Target, a bacterial hypoxanthine phosphoribosyltransferase: MSVTASNSTATRKVGDDPRLDGRAVRRILFDERTIAARVAELGAEITRAYPEGDLLVLGLLKGSFIFLSDLVRQVQRPLQVDFLVASSYGDGTVSGGDVNLVYDPETMLEGKDILLVEDIVDTGRTLNRLMGLLAARNPRSLEVCALLDKKLKNELRYPVKFTGFDCPNEFVVGYGLDHAENFRHVPYIVSLK

Starting binder, a 63-residue minibinder: MEEIERLKRALKELMKIIKIKIKMLSKARNNGDKEKYRMFAREYNAIWDVYDEVEEELERVKQ

The predicted pose of the binder on its target:
């Protein structure tokens, strides 16, 4: 492949993408092809990690929805899919103390191998609380798959068993990741200015 | 250095309490006791709030 062809593909895309609504782009972190290849690898890893048992893959909405959809179709064994939606603000600040799940999965978790699918993990504070609530439902096992890991030091963070990519310390959108509910549909992962 | 070890010890003790609350949540759920489950969930969240504050202080001291 010529060097000239490589440069021409870089100019067509990010600056002109109407999905970015005129926002200035710092850089593309992971393009469509890179993401698809990694998701296929993760699917194979998960297939090998769960050779038997009842596997339930739980998507933490909204950010994981694209990753979850692509990932489960790469897992070559029987599984169930369900979701949960956590309350980002009512989780501990409301005096009534209601539990943090806006949507509670209908699928029974007891005795199943549970794989929680997250879009991005940073300090893991939300993850830690959520995993405790899931553990209280007596699954056979409980693990995390994260598309992005910011690798922020927190030795008490719930361990992430499957990681898509290490994420640099930048603000990123796309492939389900948002800024104020925007850009989730961008098919690549990009850092904005 | 003594402050770092004190904060780490506090986090460990808070985690013990968190684990107790997870067991209480599981029991209340298995018994269908929605009122106790809601009460324990509030306590669980409150303990995590304290845990997070101590963890933030630990990170600040380590800098």
């Amino acid at each position: 492949m010529s060097v000239t062809a490589s440069n021409s593909t870089a100019t067509r895309k990010v600056g002109d993408d109407p999905r970015l609504d005129g926002r200035a782009v710092r850089r593309i972190l992971f393009d469509e092809r890179t993401i698809a290849a990694r998701v296929a690898e993760l699917g194979a890893e998960i297939t090998r990690a769960y050779p038997e048992g009842d596997l339930l893959v739980l998507g933490l909405l909204k950010g994981s929805f694209i990753f979850l959809s692509d990932l489960v179709r790469q897992v070559q064994r029987p599984l169930q899919v369900d979701f949960l939606v956590a309350s980002s603000y009512g989780d501990g600040t409301v005096s009534g103390g209601d539990v943090n799940l806006v949507y509670d999965p209908e699928t029974m978790l007891e005795g199943k191998d549970i794989l929680l699918v997250e879009d991005i993990v940073d300090t893991g504070r939300t993850l830690n609380r959520l995993m405790g609530l899931l553990a209280a439902r007596n699954p056979r096992s409980l693990e995390v798959c994260a598309l992005l890991d910011k690798k922020l030091k927190n030795e008490l963070r719930y361990p992430v068993k499957f990681t898509g990519f290490d994420c640099p310390n930048e603000f990123v959108v796309g492939y389900g990741l948002d800024h104020a509910e925007n850009f989730r549909h961008v098919p690549y992962i990009v850092s904005l200015k | 250095m003594e402050e770092i070890e004190r904060l780490k010890r506090a986090l460990k003790e808070l985690m013990k309490i968190i684990k107790i609350k997870i067991k209480m949540l599981s029991k209340a759920r298995n018994n269908g006791d929605k009122e106790k489950y809601r009460m324990f969930a509030r306590e669980y969240n409150a303990i995590w709030d304290v845990y997070d504050e101590v963890e933030e202080e630990l990170e600040r001291v380590k800098q």

The site centres on a helical stretch of the target. Arg125 and Arg129 supply positive charge, while Gly132, Leu133 and Ala136 form a nonpolar patch that ends at Arg137. Loops carrying Asp98 to Asn100 and Lys153 to Leu156 flank it. The binder's first helix lies against the Ala136 end, and its second runs past both central arginines. Every residue numbered above 63 here belongs to the target.

All structures and binding effects are computed, not measured, and may be mistaken. Each variant is compared with the baseline, the best design up to that point.

## Variant 1: Lys8→Ile, Asp52→Asn

The binder's Lys8 has no stable contact, while Asp52 rests on the target's Arg125 and forms a salt bridge with Arg129. In the model, mutating them to Ile and Asn appears to leave binding unchanged. Asn52 keeps the packing but loses the bridge. The binder's Asn45 gains a hydrogen bond to Arg129, which may compensate. The baseline stands.

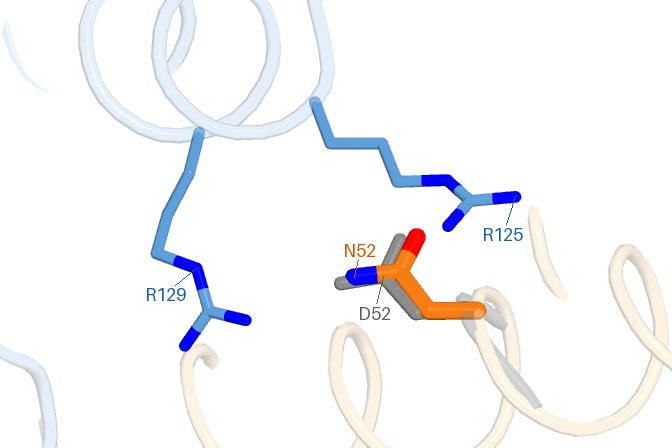
Asp52→Asn beside Arg125 and Arg129, with the old side chain gray, the new one orange and target residues blue. The close-ups each come from a single predicted structure, whose polar contacts are dashed; the discussion ignores those that don't recur across predictions.

## Variant 2: Tyr44→His, Asp52→Glu

Tyr44 lies across the target's Arg129, Gly132 and Leu133 and hydrogen-bonds to the Arg129 backbone; Asp52 pairs with that arginine's side chain. If they become His and Glu, the complex is predicted to form less readily. Glu52 bridges both Arg125 and Arg129, but His44 loses the backbone bond, and Glu56 stops packing on Arg125. The shorter reach of histidine is the likelier cost.

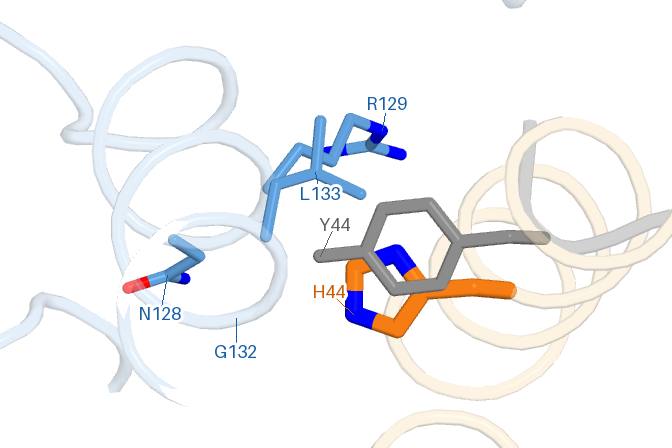
Tyr44→His with target residues Asn128, Arg129, Gly132 and Leu133.

## Variant 3: Asn30→Leu, Glu55→Asp

Asn30 grazes the target's Asn138, and Glu55 bridges Arg125 and hydrogen-bonds to Asn154. The Leu30, Asp55 binder is predicted to bind about as strongly as the baseline, which stays. Leu30 remains marginal, and the shorter Asp55 loses both interactions, suggesting that they contribute little.

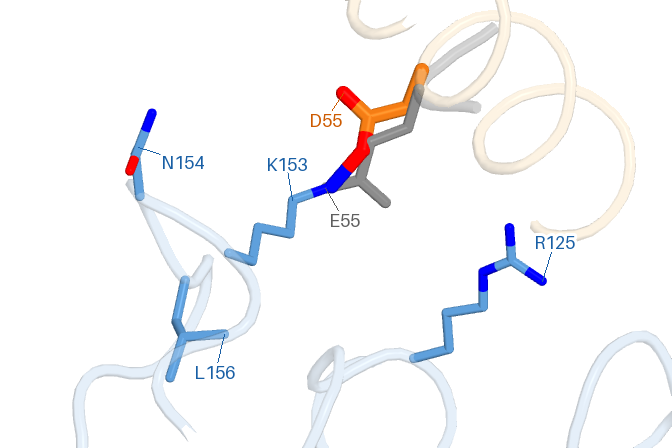
Glu55→Asp near the target's Arg125, Lys153, Asn154 and Leu156.

## Variant 4: Tyr44→His, Asp49→Phe

Both original residues hold the target's Arg129, Tyr44 by packing and a backbone bond, Asp49 by a salt bridge. With His and Phe in place, modelled engagement is far worse. No reliable binding arrangement emerges, so new contacts cannot be described. Disturbing two holds on one arginine may be too much.

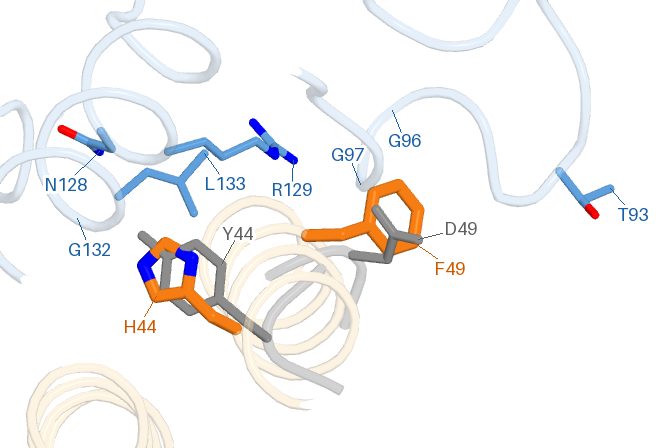
Tyr44→His and Asp49→Phe, with target residues including Gly97, Arg129, Gly132 and Leu133.

## Variant 5: Leu25→Phe, Glu56→Lys

Leu25 brushes the target's Leu133 and Ala136, while Glu56 packs and pairs with Arg125. The predicted verdict on Phe25 with Lys56 is strongly detrimental. Phe25 packs against Leu133, but Lys56 loses contact, and the binder shifts, pulling Ser26 off Ala136 and Asn138. Either added bulk or a positive charge facing Arg125 could be responsible.

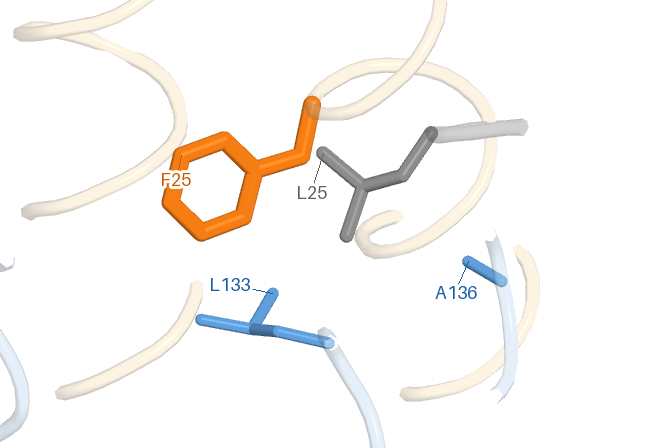
Leu25→Phe beside the target's Leu133 and Ala136.

## Variant 6: Arg38→Leu, Ala46→Arg

Arg38 only skims the target's Gly97, and Ala46 has no lasting contact. Mutation to Leu and Arg appears to improve predicted binding, and this variant becomes the baseline. Leu38 makes no stable contact, but Arg46 forms a salt bridge with Asp98, despite lying near the like-charged Arg129.

The binder shifts: Asn45 gains contacts with Asp98 and the Val99 backbone, and Met15 meets Arg157, while Glu55 and Glu56 loosen their hold on Arg125. Attachment to the Asp98 loop plausibly explains the gain, though neither mutation is tested alone.

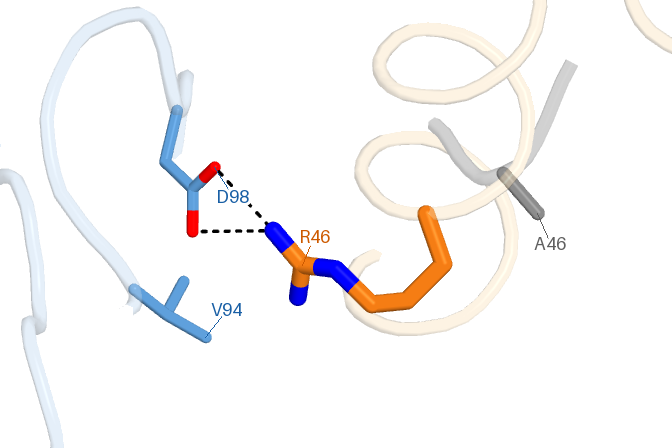
Ala46→Arg with the target's Val94 and Asp98.

## Variant 7: Ala41→Val, Asp52→Tyr

Ala41 now lightly touches the target's Asn100, and Asp52 bridges both Arg125 and Arg129. If they become Val and Tyr, the complex is expected to form more readily, and both mutations are carried forward. Val41 brushes Val99, Asn100 and Leu133. Tyr52 gives up the bridges but packs on Arg125 and hydrogen-bonds to Asn128, while Glu55 regains Arg125 at the expense of Lys153. Better filling of space at either position may outweigh the lost charge.

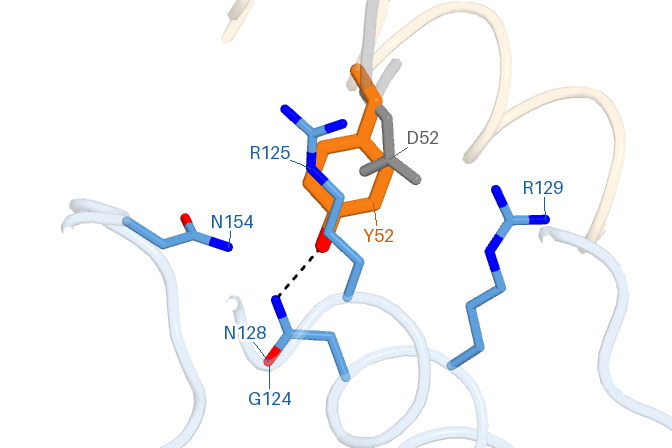
Asp52→Tyr among target residues including Arg125, Asn128 and Arg129.

## Variant 8: Asp49→Ser, Lys62→Gln

Asp49 bridges the target's Arg129, close to the like-charged Asp98, and Lys62 bridges Glu155. The Ser49, Gln62 binder is predicted to bind more weakly than the baseline. Ser49 keeps only a hydrogen bond to Arg129, and Gln62 disengages. The Asn45–Arg129 hydrogen bond and Arg46–Asp98 bridge also go, suggesting that Asp49 helps organize a network of polar contacts.

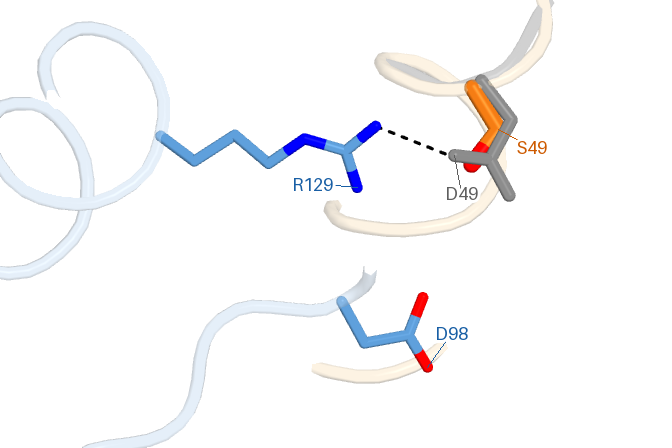
Asp49→Ser with the target's Asp98 and Arg129.

## Variant 9: Tyr44→Gln, Tyr51→Met

Tyr44 covers the nonpolar patch and bonds to the backbones of the target's Arg129 and Gly132; Tyr51 rests on Leu156. With Gln and Met in place, predicted engagement is much poorer. Gln44 scarcely reaches the patch, Met51 only grazes Arg157, and Asn45 loses its bonds to Arg129. Glycine leaves the helix surface open, and a broad ring probably covers it better than a flexible amide.

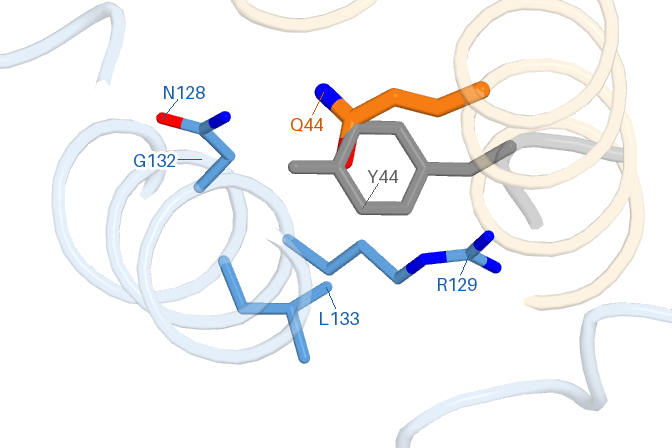
Tyr44→Gln facing the target's Asn128, Arg129, Gly132 and Leu133.

## Variant 10: Met15→Lys, Ile22→Leu

Met15 has no persistent contact in this baseline, while Ile22 sits on the target's Gly132, Ala135 and Ala136. Lys15 with Leu22 is computed to be highly detrimental. Lys15 reaches Leu156, but Leu22 retains only Gly132. Tyr44 loses its packing on that glycine, and Ser26 its bond to Asn138. Leucine is as greasy as isoleucine but branches farther out, so shape may matter here.

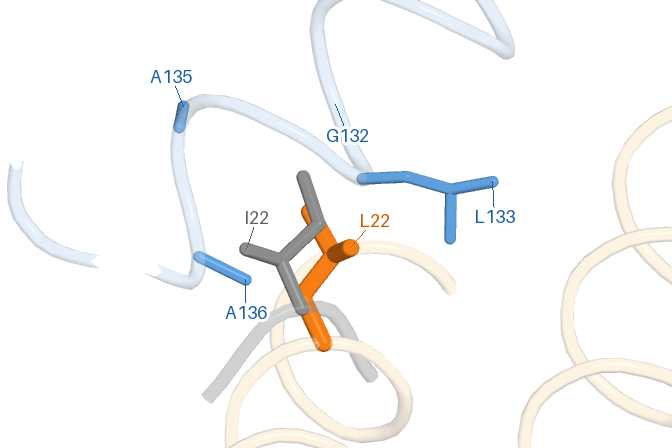
Ile22→Leu over the target's Gly132, Leu133, Ala135 and Ala136.

## Variant 11: Arg29→His, Tyr52→Glu

Arg29 packs against the target's Arg137, positive against positive, and Tyr52 touches Arg125 and Asn128. In the prediction, His29 with Glu52 appears to improve binding, making this the new baseline. His29 keeps the packing without the charge conflict, and the binder's Tyr37 gains a hydrogen bond to Arg137. Glu52 packs on Arg125 and restores a bridge to Arg129. Both changes plausibly suit this positively charged surface.

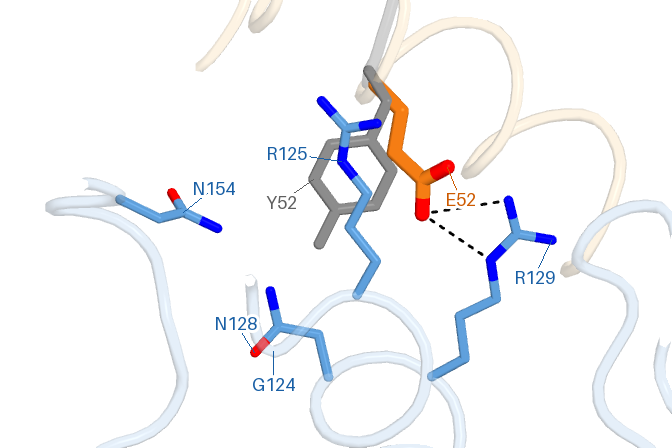
Tyr52→Glu with target residues including Arg125, Asn128 and Arg129.

## Variant 12: Ser26→Leu, Glu52→Gln

Ser26 packs on the target's Ala136 and hydrogen-bonds to its backbone and to Asn138; Glu52 bridges Arg129. If they become Leu and Gln, the modelled complex forms far less readily. Leu26 presses on Ala136, Arg137 and Asn138 without hydrogen bonds, and Gln52 loses the bridge. Since neutral Asn52 was tolerated earlier, crowding at position 26 is the stronger suspect.

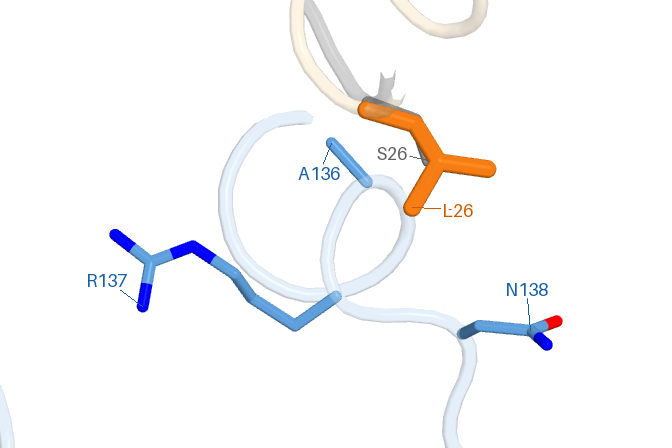
Ser26→Leu against the target's Ala136, Arg137 and Asn138.

## Variant 13: Ser26→Gly, His29→Tyr

Ser26 bonds to the target's Ala136 and Asn138, and His29 leans on Arg137. The Gly26, Tyr29 binder is expected to bind about as well as the baseline, which is kept. Gly26 has only slight contact with Ala136, while Tyr29 packs on and hydrogen-bonds to Arg137. Tyr51 leaves Leu156. Small size may matter more than hydrogen bonding at position 26, although Tyr29 could mask a loss.

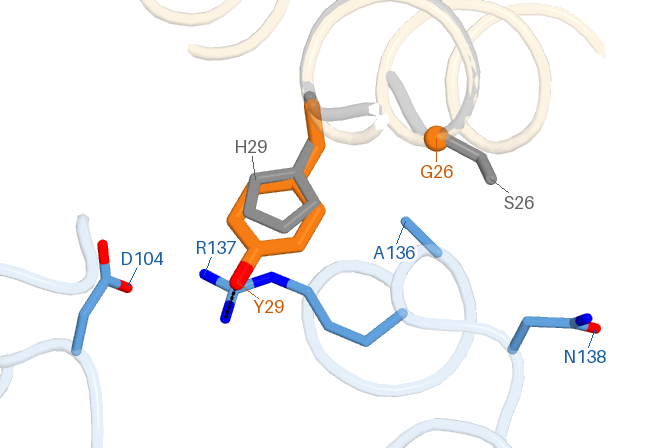
His29→Tyr and Ser26→Gly with the target's Asp104, Ala136, Arg137 and Asn138.

## Variant 14: Ile22→Asn, Asp49→Gln

Ile22 packs on the target's Gly132 and Ala136, and Asp49 pairs with Arg129. With Asn and Gln in place, the target is predicted to be engaged far less well. Asn22 trades nonpolar packing for a hydrogen bond to the Gly132 backbone, and Gln49 hardly contacts Arg129. Both losses echo earlier setbacks at these positions, and both may contribute.

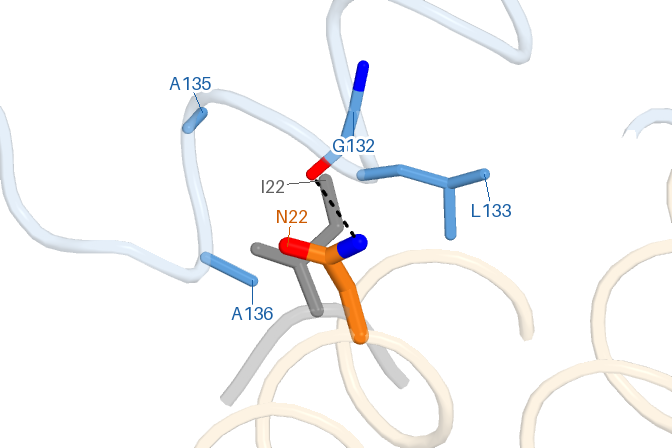
Ile22→Asn beside the target's Gly132, Leu133, Ala135 and Ala136.

## Variant 15: His29→Trp, Trp48→Glu

His29 rests on the target's Arg137, and Trp48 on Asn128 and Arg129. The computed effect of Trp29 with Glu48 is inconsequential, so the baseline remains. Trp29 still packs on Arg137. Glu48 keeps contact with Arg129 and bridges Arg157, while Glu55 pairs with Lys153. These charge pairs may offset the missing ring at position 48.

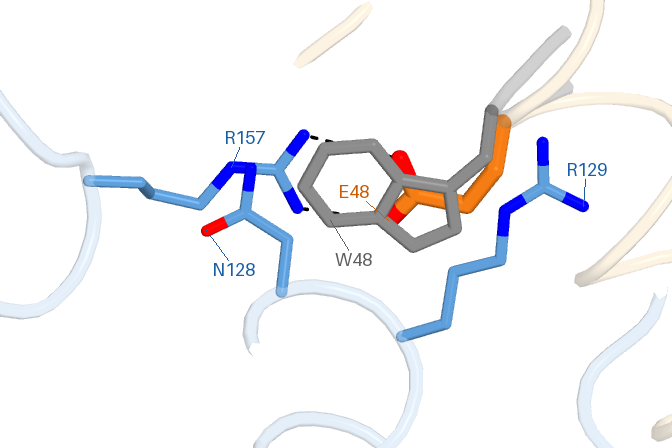
Trp48→Glu with the target's Asn128, Arg129 and Arg157.

## Variant 16: Glu52→Lys, Glu56→Gln

Both glutamates pack on the target's Arg125; Glu52 bridges Arg129, and Glu56 bridges Arg125. Mutation to Lys and Gln appears to impair predicted binding severely. Both new side chains keep only faint contact with Arg125, the binder shifts, and the Arg46–Asp98 bridge breaks. Removing two acids and adding a base probably turns attraction to the arginines into repulsion.

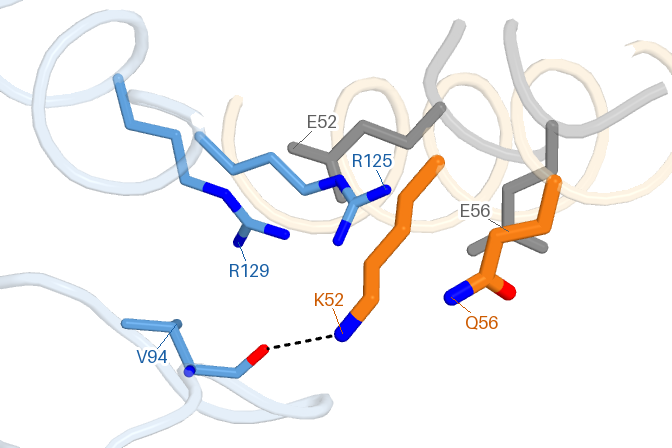
Glu52→Lys and Glu56→Gln near the target's Val94, Arg125 and Arg129.

## Variant 17: Ser26→Gly, Glu52→Asp

Ser26 holds the target's Ala136 and Asn138, while Glu52 spans Arg125 and Arg129. If they become Gly and Asp, the complex is predicted to form about as readily, and the baseline is unchanged. Asp52 preserves both packing and salt bridge, so either acid seems to serve. Gly26 again forfeits the hydrogen bonds, this time without Tyr29, suggesting that they are dispensable.

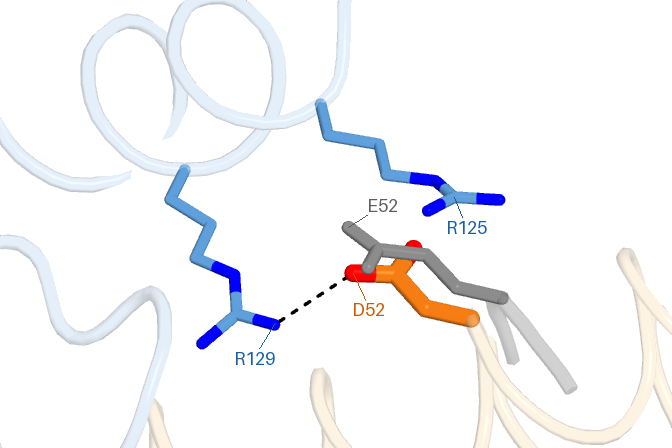
Glu52→Asp beside the target's Arg125 and Arg129.

## Variant 18: Trp48→Asp, Glu52→Tyr

Trp48 packs on the target's Asn128 and Arg129, and Glu52 bridges Arg129. The Asp48, Tyr52 binder is predicted to bind more weakly than the baseline. Asp48 bridges Arg129 and Arg157, and Tyr52 hydrogen-bonds to Asn128 and Arg157. However, Asn45 loses its bonds to Arg129, and Arg46 its bridge to Asp98. Tyr52 was part of an earlier gain, so its value probably depends on its neighbours.

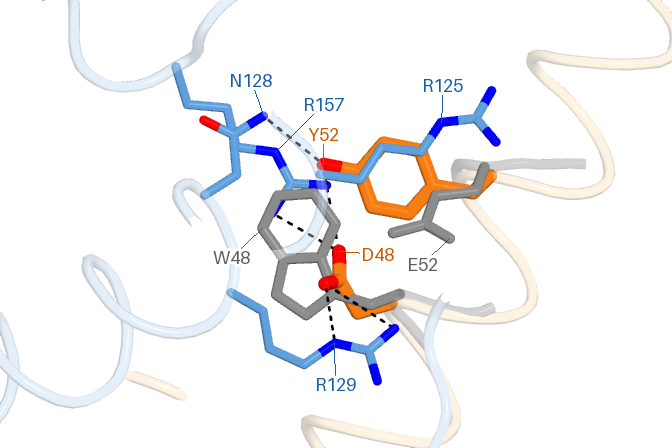
Glu52→Tyr and Trp48→Asp with the target's Arg125, Asn128, Arg129 and Arg157.

## What the predictions favor

The best design is variant 11, predicted with a confident interface and far better binding than the start. It carries Arg29→His, Arg38→Leu, Ala41→Val, Ala46→Arg and Asp52→Glu.

Final binder: MEEIERLKRALKELMKIIKIKIKMLSKAHNNGDKEKYLMFVREYNRIWDVYEEVEEELERVKQ

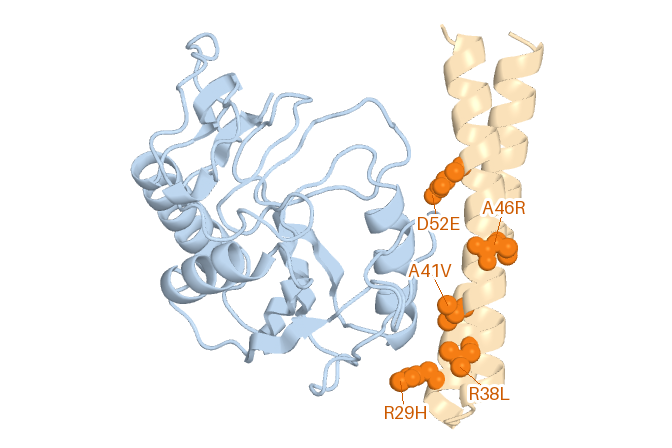
The final complex, with the target pale blue, the binder pale orange and side chains that differ from the start as orange spheres.

Because mutations come in pairs, each preference is an inference. Over the target's Gly132 patch, the predictions favor the binder's branched Ile22 and the ring and hydroxyl of Tyr44. Facing Arg125 and Arg129, they favor acids at 49 and 56 and preferably at 52, where either Asp or Glu fits. Arg46 and Asn45 appear to secure the Asp98 loop. Position 26 suits a small residue, Ser or Gly, and position 29 an uncharged ring against Arg137. Position 55 tolerates a shorter acid, and position 48 accepts Glu as well as Trp.

The predictions argue against bulk at 26, lysine at 52 or 56, removing the charge at 49, and replacing Ile22 or Tyr44, even with residues that look similar.